Interviewer: The target is a small GTP-binding protein domain from Tubulinosematidae.

Target sequence: MGNIITQLRKPRKIVVLGLQNAGKSTIIQLLKHKYMSVKMLPINPTKGLLVSGLKVNKKNYVLWEMGGYEEIRPFYHCYCLGLSGMIFVIDGSDKNKNNNSIKLLSEVLQDSIIDKCVLLILIHKNIDEDDYTNLKEKVDELLKNRIYNIFHTDIEKEESIINAFDWMNSKIK

Starting minibinder: DDEDEEELKEAEKRAKKILKQFEKNGVDTSDPELKKMAMDILILSVLYHPDKIDELEKELKKLNKQ

Modelled complex:
């Protein structure tokens, strides 16, 4: 029973995953700019673990981001402990990595700890309509029994990211 | 504040115990940077989700019994 972060009480945990350079950090910075950013404990990660506090109306969130899934693979279950949601970011502009992103998504779904969490899939950056449709079909097949939604997002269209997160906020109690 | 610092110290102590359970289950933590990342994850989990950490600790102890 802890409340040692005086500005965050009972935060809802969101983990942010995706391949390197998919846009995870940029999306988190936009959310921190749009919503009330909250002070976190001074943990200085040396391997790119970042934890960000957000207050969205009356809901408190903590967003966990890391740069490398492979390094923390043995601790992935702990990384996801208590999560309410997962944001999975796919770089839509890098067609060559789409299969790797789908493979990663399939792998992270293997742990039953995320069976009931809310999944927000962001196909981020420029992508043509045919590639988007194909990628969305692959994601739909993987997630057909989950609580999820898919959004096309672009940092130059801030509303695309805000609308996507508002959907997730509406689904997390 | 002083109460926050004491709670952090207790979380660190508990995280160390849990990390040892992972090591007993065969997880290699000899890389100091991996070990620090694992400790950060565990400390945060103890602070934010102590009930889920309770469940994890029970499962780790069951695995360690053989």
């Amino acid at each position: 029973m802890g409340n040692i972060i005086t500005q965050l009480r009972k935060p809802r945990k969101i983990v942010v995953l995706g391949l390197q350079n998919a846009g995870k950090s940029t999306i988190i910075q936009l959310l921190k700019h749009k919503y009330m950013s909250v002070k976190m404990l001074p943990i200085n990660p040396t391997k790119g673990l970042l934890v960000s506090g957000l207050k969205v109306n009356k809901k408190n969130y903590v967003l966990w981001e890391m740069g490398g899934y492979e390094e923390i693979r043995p601790f992935y279950h702990c990384y996801c402990l208590g999560l309410s949601g997962m944001i999975f970011v796919i770089d839509g502009s890098d067609k060559n990595k789409n299969n790797n992103s789908i493979k990663l998504l399939s792998e992270v779904l293997q742990d039953s700890i995320i069976d009931k969490c809310v999944l927000l899939i962001l196909i981020h950056k420029n992508i043509d309509e045919d590639d988007y449709t194909n990628l969305k079909e692959k994601v739909d097949e993987l997630l057909k029994n989950r609580i999820y939604n898919i959004f096309h997002t672009d940092i130059e269209k801030e509303e695309s990211i805000i609308n996507a997160f508002d959907w997730m906020n509406s689904k997390i109690k | 504040d002083d109460e926050d610092e004491e709670e952090l110290k207790e979380a660190e102590k508990r995280a160390k115990k849990i990390l040892k359970q992972f090591e007993k289950n065969g997880v290699d933590t000899s890389d100091p940077e991996l070990k620090k990342m694992a400790m950060d994850i565990l400390i945060l989990s103890v602070l934010y989700h102590p009930d889920k950490i309770d469940e994890l600790e029970k499962e780790l102890k069951k695995l360690n019994k053989q």

Designer: All structures and binding effects here are computed estimates that experiments would have to confirm.

Interviewer: Do Glu33Lys and Met37Glu render the binder less effective at binding the target?

Designer: Yes, predicted to be far less effective. In the binder's second helix, Glu33 grazes target Thr46 and Met37 rests against target Ile72. The candidate has no reliable placement at all. Putting a charge beside that hydrophobic isoleucine may be costly, but either substitution could be responsible.

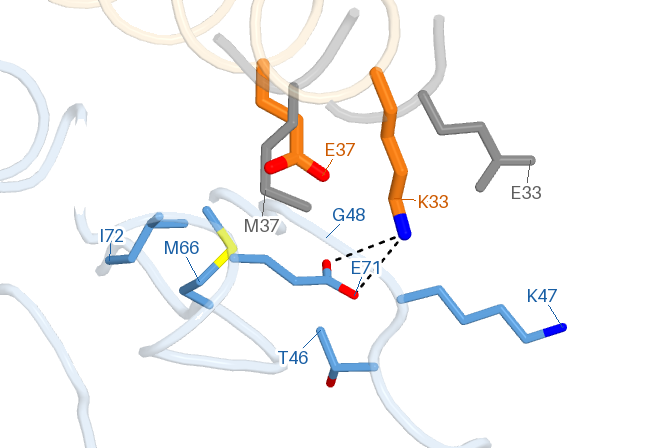
Met37Glu and Glu33Lys near target Thr46, Glu71 and Ile72, with old side chains gray, new ones orange and target residues blue. The close-ups each come from a single predicted structure, whose polar contacts are dashed; a bond that most other predictions lack is treated as absent in the text.

Interviewer: What's the likely effect of Glu7Ile with Glu33Arg?

Designer: Likely a gain in binding. In the first helix, Glu7 only brushes target Asn3, whereas isoleucine meets target Ile5. Arg33 forms a salt bridge with target Glu71, which a glutamate would repel. Either match could help, though a few contacts elsewhere fade. This candidate becomes the parent sequence.

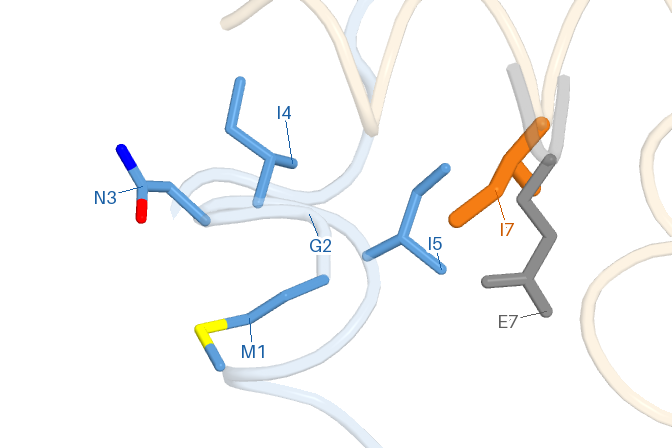
Glu7Ile beside target Asn3, Ile4 and Ile5.

Interviewer: Is binding gained or reduced with Ile7Val and Leu34Trp?

Designer: Reduced, by prediction. The smaller valine still reaches target Ile5. In the second helix, Leu34 lies against target Phe75, while tryptophan meets target Glu71 instead. Giving up a hydrophobic partner may hurt, though valine could share the blame.

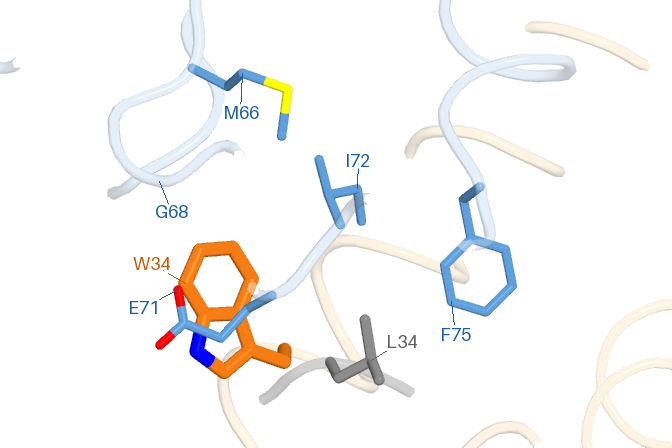
Leu34Trp near target Glu71, Ile72 and Phe75.

Interviewer: Is complex formation favoured or disfavoured by Ile7Arg and Ser45Ala?

Designer: Disfavoured in the model. Arginine gives up the contact with target Ile5 and only skims target Thr6. Binder Ser45 lightly touches target Trp64, Cys78 and Leu81, while alanine has no lasting partner. Either loss could matter.

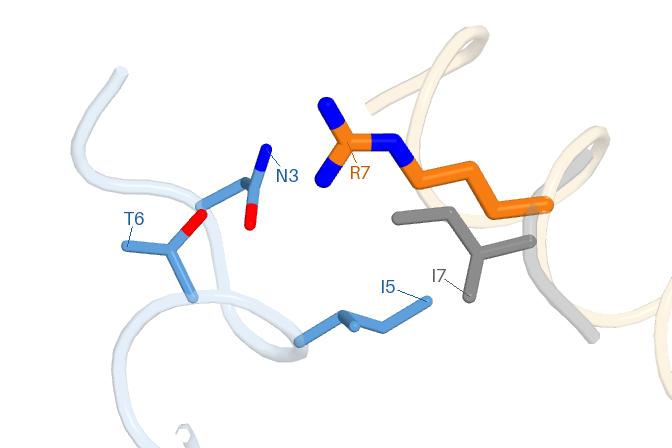
Ile7Arg near target Ile5 and Thr6, with the old binder laid onto the new pose.

Interviewer: Would Glu3Arg with Leu42Asp be a gain or a loss for binding?

Designer: A large predicted loss, with no dependable docking arrangement left. Binder Glu3 has no stable target contact, but Leu42 in the second helix sits against target Cys78. I suspect the aspartate, since burying a charge is costly, although it isn't tried alone.

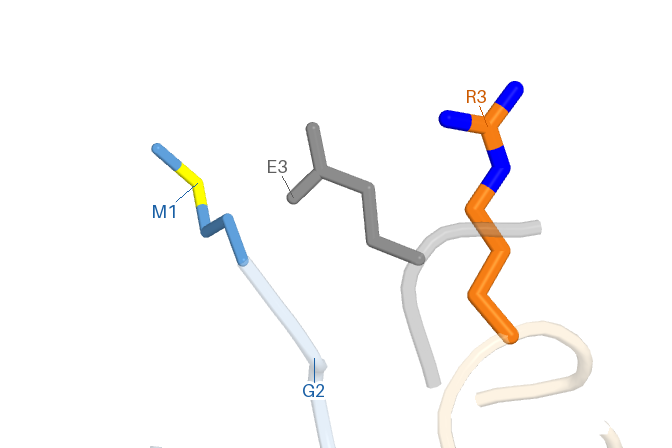
Glu3Arg near target Met1 and Gly2, with the candidate laid onto the parent sequence's pose.

Interviewer: Does Leu19Tyr make the binder less effective?

Designer: Yes, less effective in the prediction. Both side chains reach from the first helix to target Phe75. Elsewhere, contacts form with target Leu41 and Val51, while those with Thr46 and Gly82 disappear. The bulkier ring may alter how the binder sits.

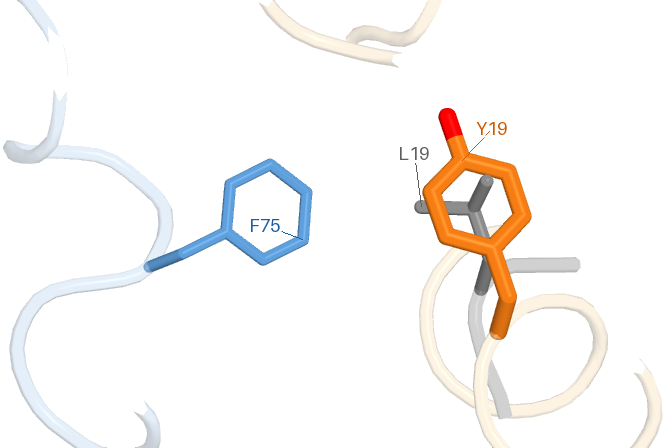
Leu19Tyr beside target Phe75.

Interviewer: What's the likely effect of Val27Thr with Leu44Ala?

Designer: Likely no real change. In a binder loop, Val27 touches target Pro74 and Phe75, and the similarly shaped threonine keeps Phe75. In the second helix, Leu44 touches target Leu41 and Trp64, and alanine keeps Trp64. Other contacts come and go, perhaps balancing out. Neither substitution is kept.

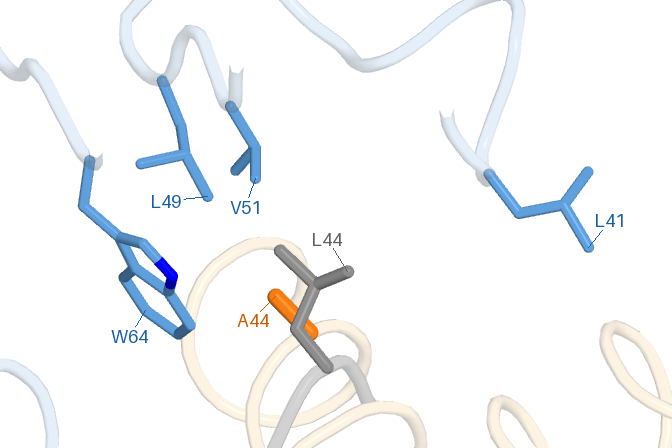
Leu44Ala near target Leu41, Val51 and Trp64.

Interviewer: Is binding gained or reduced with Lys52Tyr?

Designer: It's predicted to be reduced. Lys52 in the third helix meets target Leu81, and tyrosine adds target Gly82. However, binder Phe22, Val27 and His49 lose contact with target Cys78, Pro74 and Gly82, respectively. Those losses may outweigh the contacts gained.

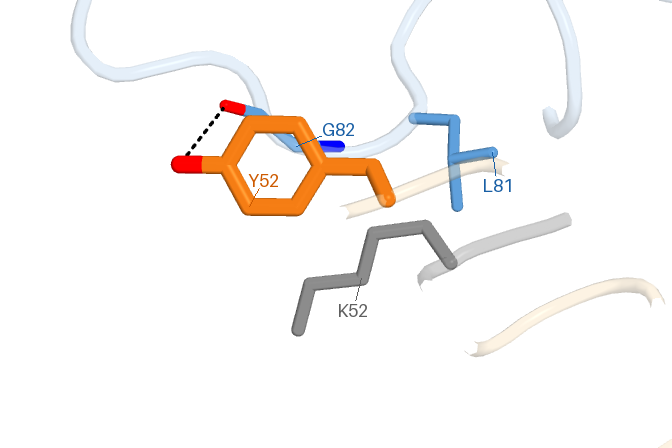
Lys52Tyr beside target Leu81 and Gly82.

Interviewer: Is complex formation favoured or disfavoured by Lys36Ser and Asn64Gln?

Designer: Favoured, according to the model. At binder position 36, in the second helix, lysine and serine both touch target Thr46. At position 64, in the third, neither residue engages the target consistently. The contacts don't explain the gain, but this becomes the parent sequence.

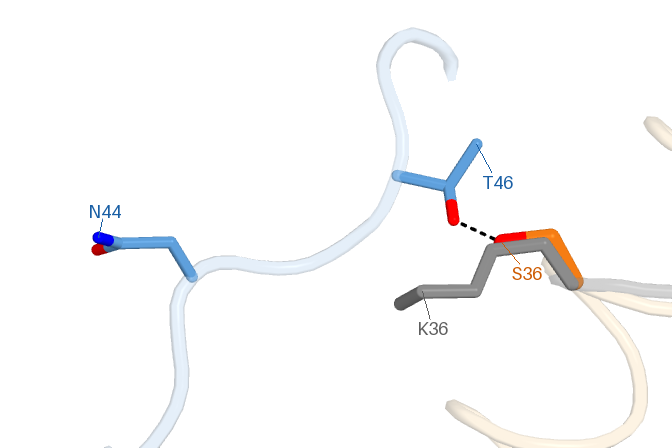
Lys36Ser near target Asn44 and Thr46.

Interviewer: Would Arg33Glu with Asp40Tyr be a gain or a loss?

Designer: A predicted loss. In this parent sequence, Arg33 hydrogen-bonds to the backbone of target Lys47, which glutamate merely brushes. Binder Asp40 touches target Pro45 and hydrogen-bonds to both the backbone and side chain of target Thr46, whereas tyrosine lies against target Leu49. Losing these polar links to the target's loop probably explains the drop.

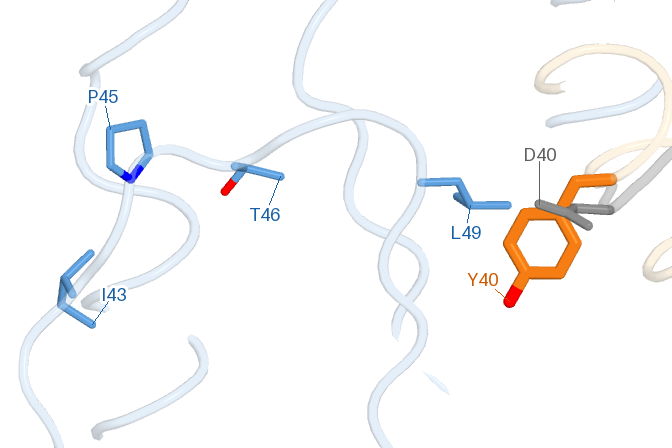
Asp40Tyr near target Pro45, Thr46 and Leu49.

Interviewer: Does Asp1Gln render the binder less effective?

Designer: No, it's predicted to be about equally effective. Neither residue at the binder's tip holds a target contact, so removing the charge seems to matter little. The parent sequence stays.

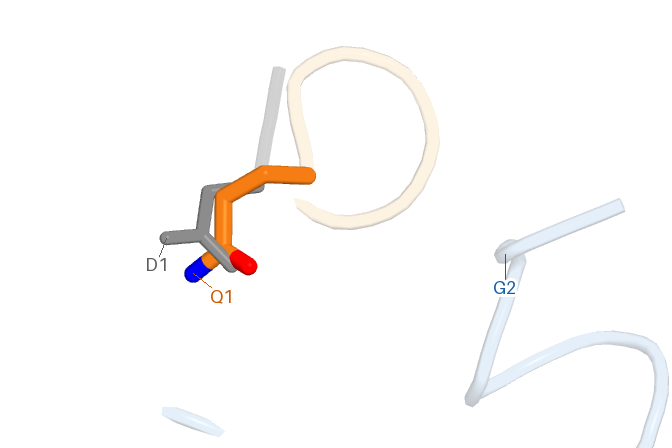
Asp1Gln near target Gly2.

Interviewer: What's the likely effect of His49Trp?

Designer: Likely a gain in binding. From the loop after the binder's second helix, histidine touches only target Gly82. Tryptophan keeps that and reaches target Pro11, Lys13, Val62 and Trp64. Its broad ring plausibly covers a largely hydrophobic patch that histidine leaves open. Binder Asp40 also picks up target Ile43. This is the new parent sequence.

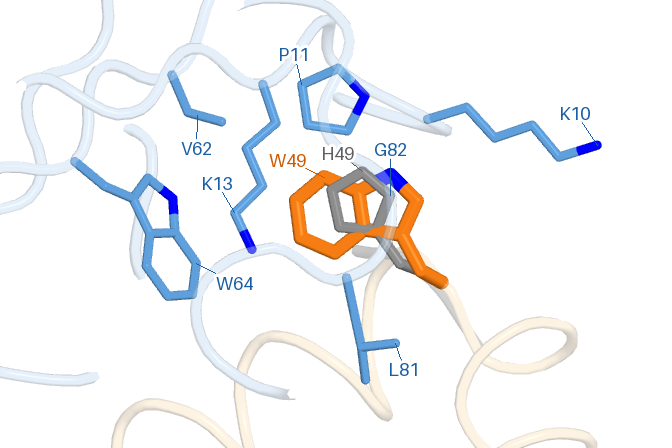
His49Trp among target Pro11, Lys13, Val62, Trp64 and Gly82.

Interviewer: Is binding gained or reduced with Ser36Asn?

Designer: Neither; predicted binding is essentially unchanged. Ser36 now hydrogen-bonds to target Thr46, which asparagine only grazes, so that bond appears dispensable. Serine is retained.

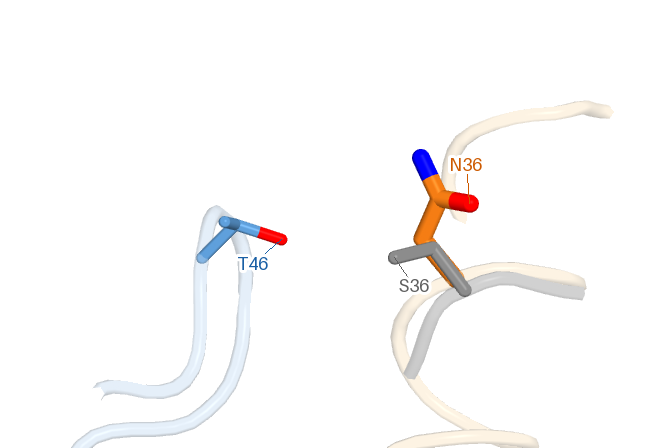
Ser36Asn beside target Thr46.

Interviewer: Is complex formation favoured or disfavoured by Asp1Asn and Asp4Phe?

Designer: Neither; it's about the same in the model. Binder Asp1 now touches target Asn3, and asparagine lets go. Binder Asp4 touches target Asn3 and Ile5 and hydrogen-bonds to the backbone of target Ile4, while phenylalanine meets target Ile5 and Pro42. New hydrophobic contact may offset the lost bond and some contacts lost by binder Ile7 and Trp49. Neither substitution carries forward.

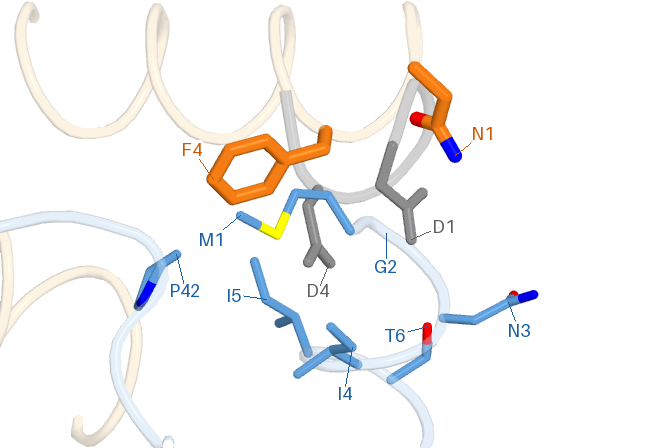
Asp4Phe and Asp1Asn near target Asn3, Ile4, Ile5 and Pro42.

Interviewer: Would Asp40Tyr with Trp49Ser be a gain or a loss?

Designer: A large predicted loss. Tyrosine again trades the hydrogen bonds with target Thr46 for contact with target Leu49. Serine leaves tryptophan's patch, keeping only a faint touch on target Lys13. The binder shifts, and its first helix loses contacts with target Asn3, Ile4 and Ile5. Removing both apparent anchors probably unsettles it.

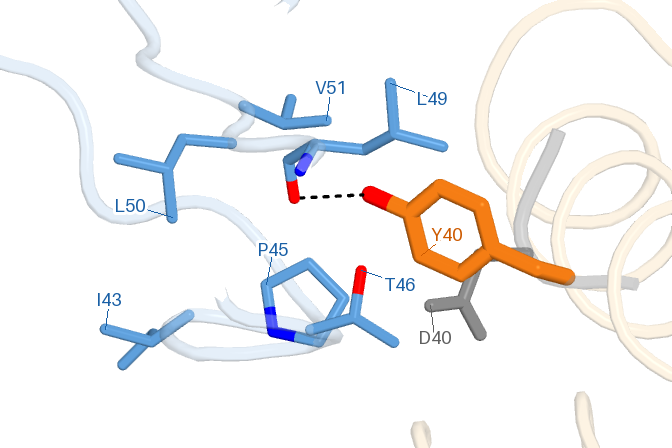
Asp40Tyr near target Ile43, Pro45, Thr46 and Leu49.

Interviewer: Does Glu12Lys make the binder less effective?

Designer: No, about equally effective by prediction. This first-helix position has no persistent target contact with either charge, though binder Val27 loses target Pro74. The parent sequence stands.

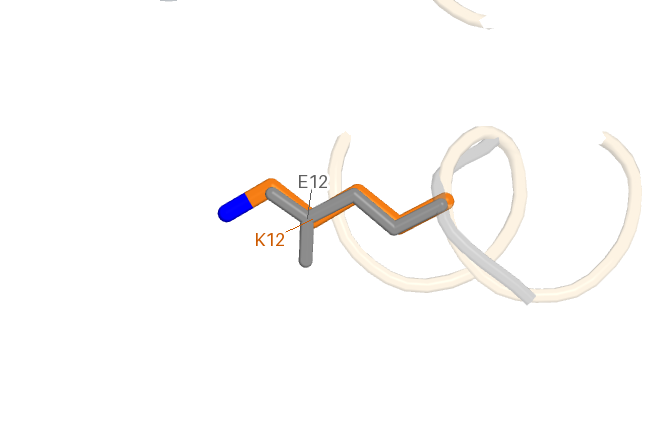
Glu12Lys, with no target residue close enough to be drawn.

Interviewer: What's the likely effect of Leu44Trp with Ile53Leu?

Designer: Likely no real change. Binder Leu44 touches target Leu41, Ile43 and Trp64. Tryptophan loses Ile43 but adds target Met40, Pro42 and Val51. In the third helix, Ile53 and its leucine replacement both meet target Leu81. Together with the alanine candidate, this suggests that size matters little at binder position 44. Neither substitution is kept.

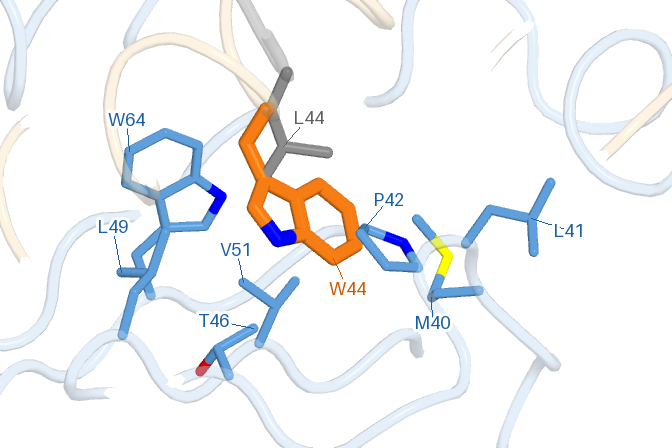
Leu44Trp among target Met40, Leu41, Pro42, Val51 and Trp64.

Interviewer: Which design is best overall?

Designer: The one carrying Glu7Ile, Glu33Arg, Lys36Ser, His49Trp and Asn64Gln. It has a confidently modelled interface and is predicted to bind far better than the starting design.

Final sequence: DDEDEEILKEAEKRAKKILKQFEKNGVDTSDPRLKSMAMDILILSVLYWPDKIDELEKELKKLQKQ

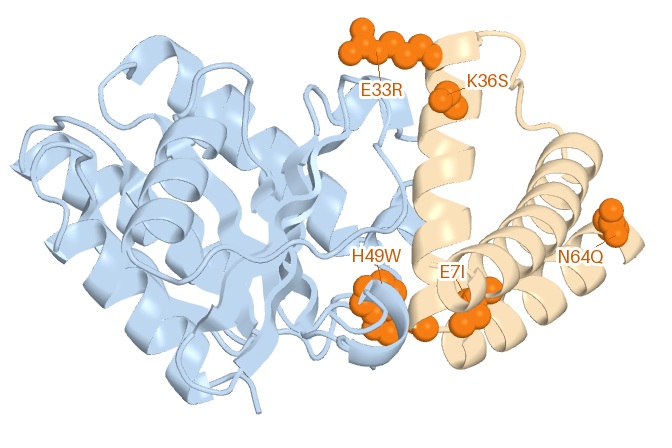
The whole final complex, with the target pale blue, the binder pale orange and side chains that differ from the start as orange spheres.

Interviewer: What does this target want from a binder?

Designer: The predictions favour hydrophobic cover for target Ile72, Phe75, Cys78, Leu81 and Trp64, supplied by binder Leu19, Phe22, Leu34, Met37, Ile41, Leu42 and Ile53. They also favour a large aromatic at binder position 49, reaching target Pro11, Val62 and Trp64. That tryptophan is the only gain traced to a single substitution.

Along the target loop at Thr46 and Lys47, they favour hydrogen-bonding partners, namely binder Asp40 and Arg33, with a small polar residue nearby at 36. Isoleucine at binder position 7 appears to suit target Ile5. These preferences come from paired substitutions, so they are less certain.

The predictions argue against tyrosine at binder positions 19 and 52 and, again from pairs, against acidic residues at 37 or 42, tryptophan at 34 and tyrosine at 40. Binder positions 1, 12 and 44 look tolerant, and extra contacts alone don't ensure better predicted binding.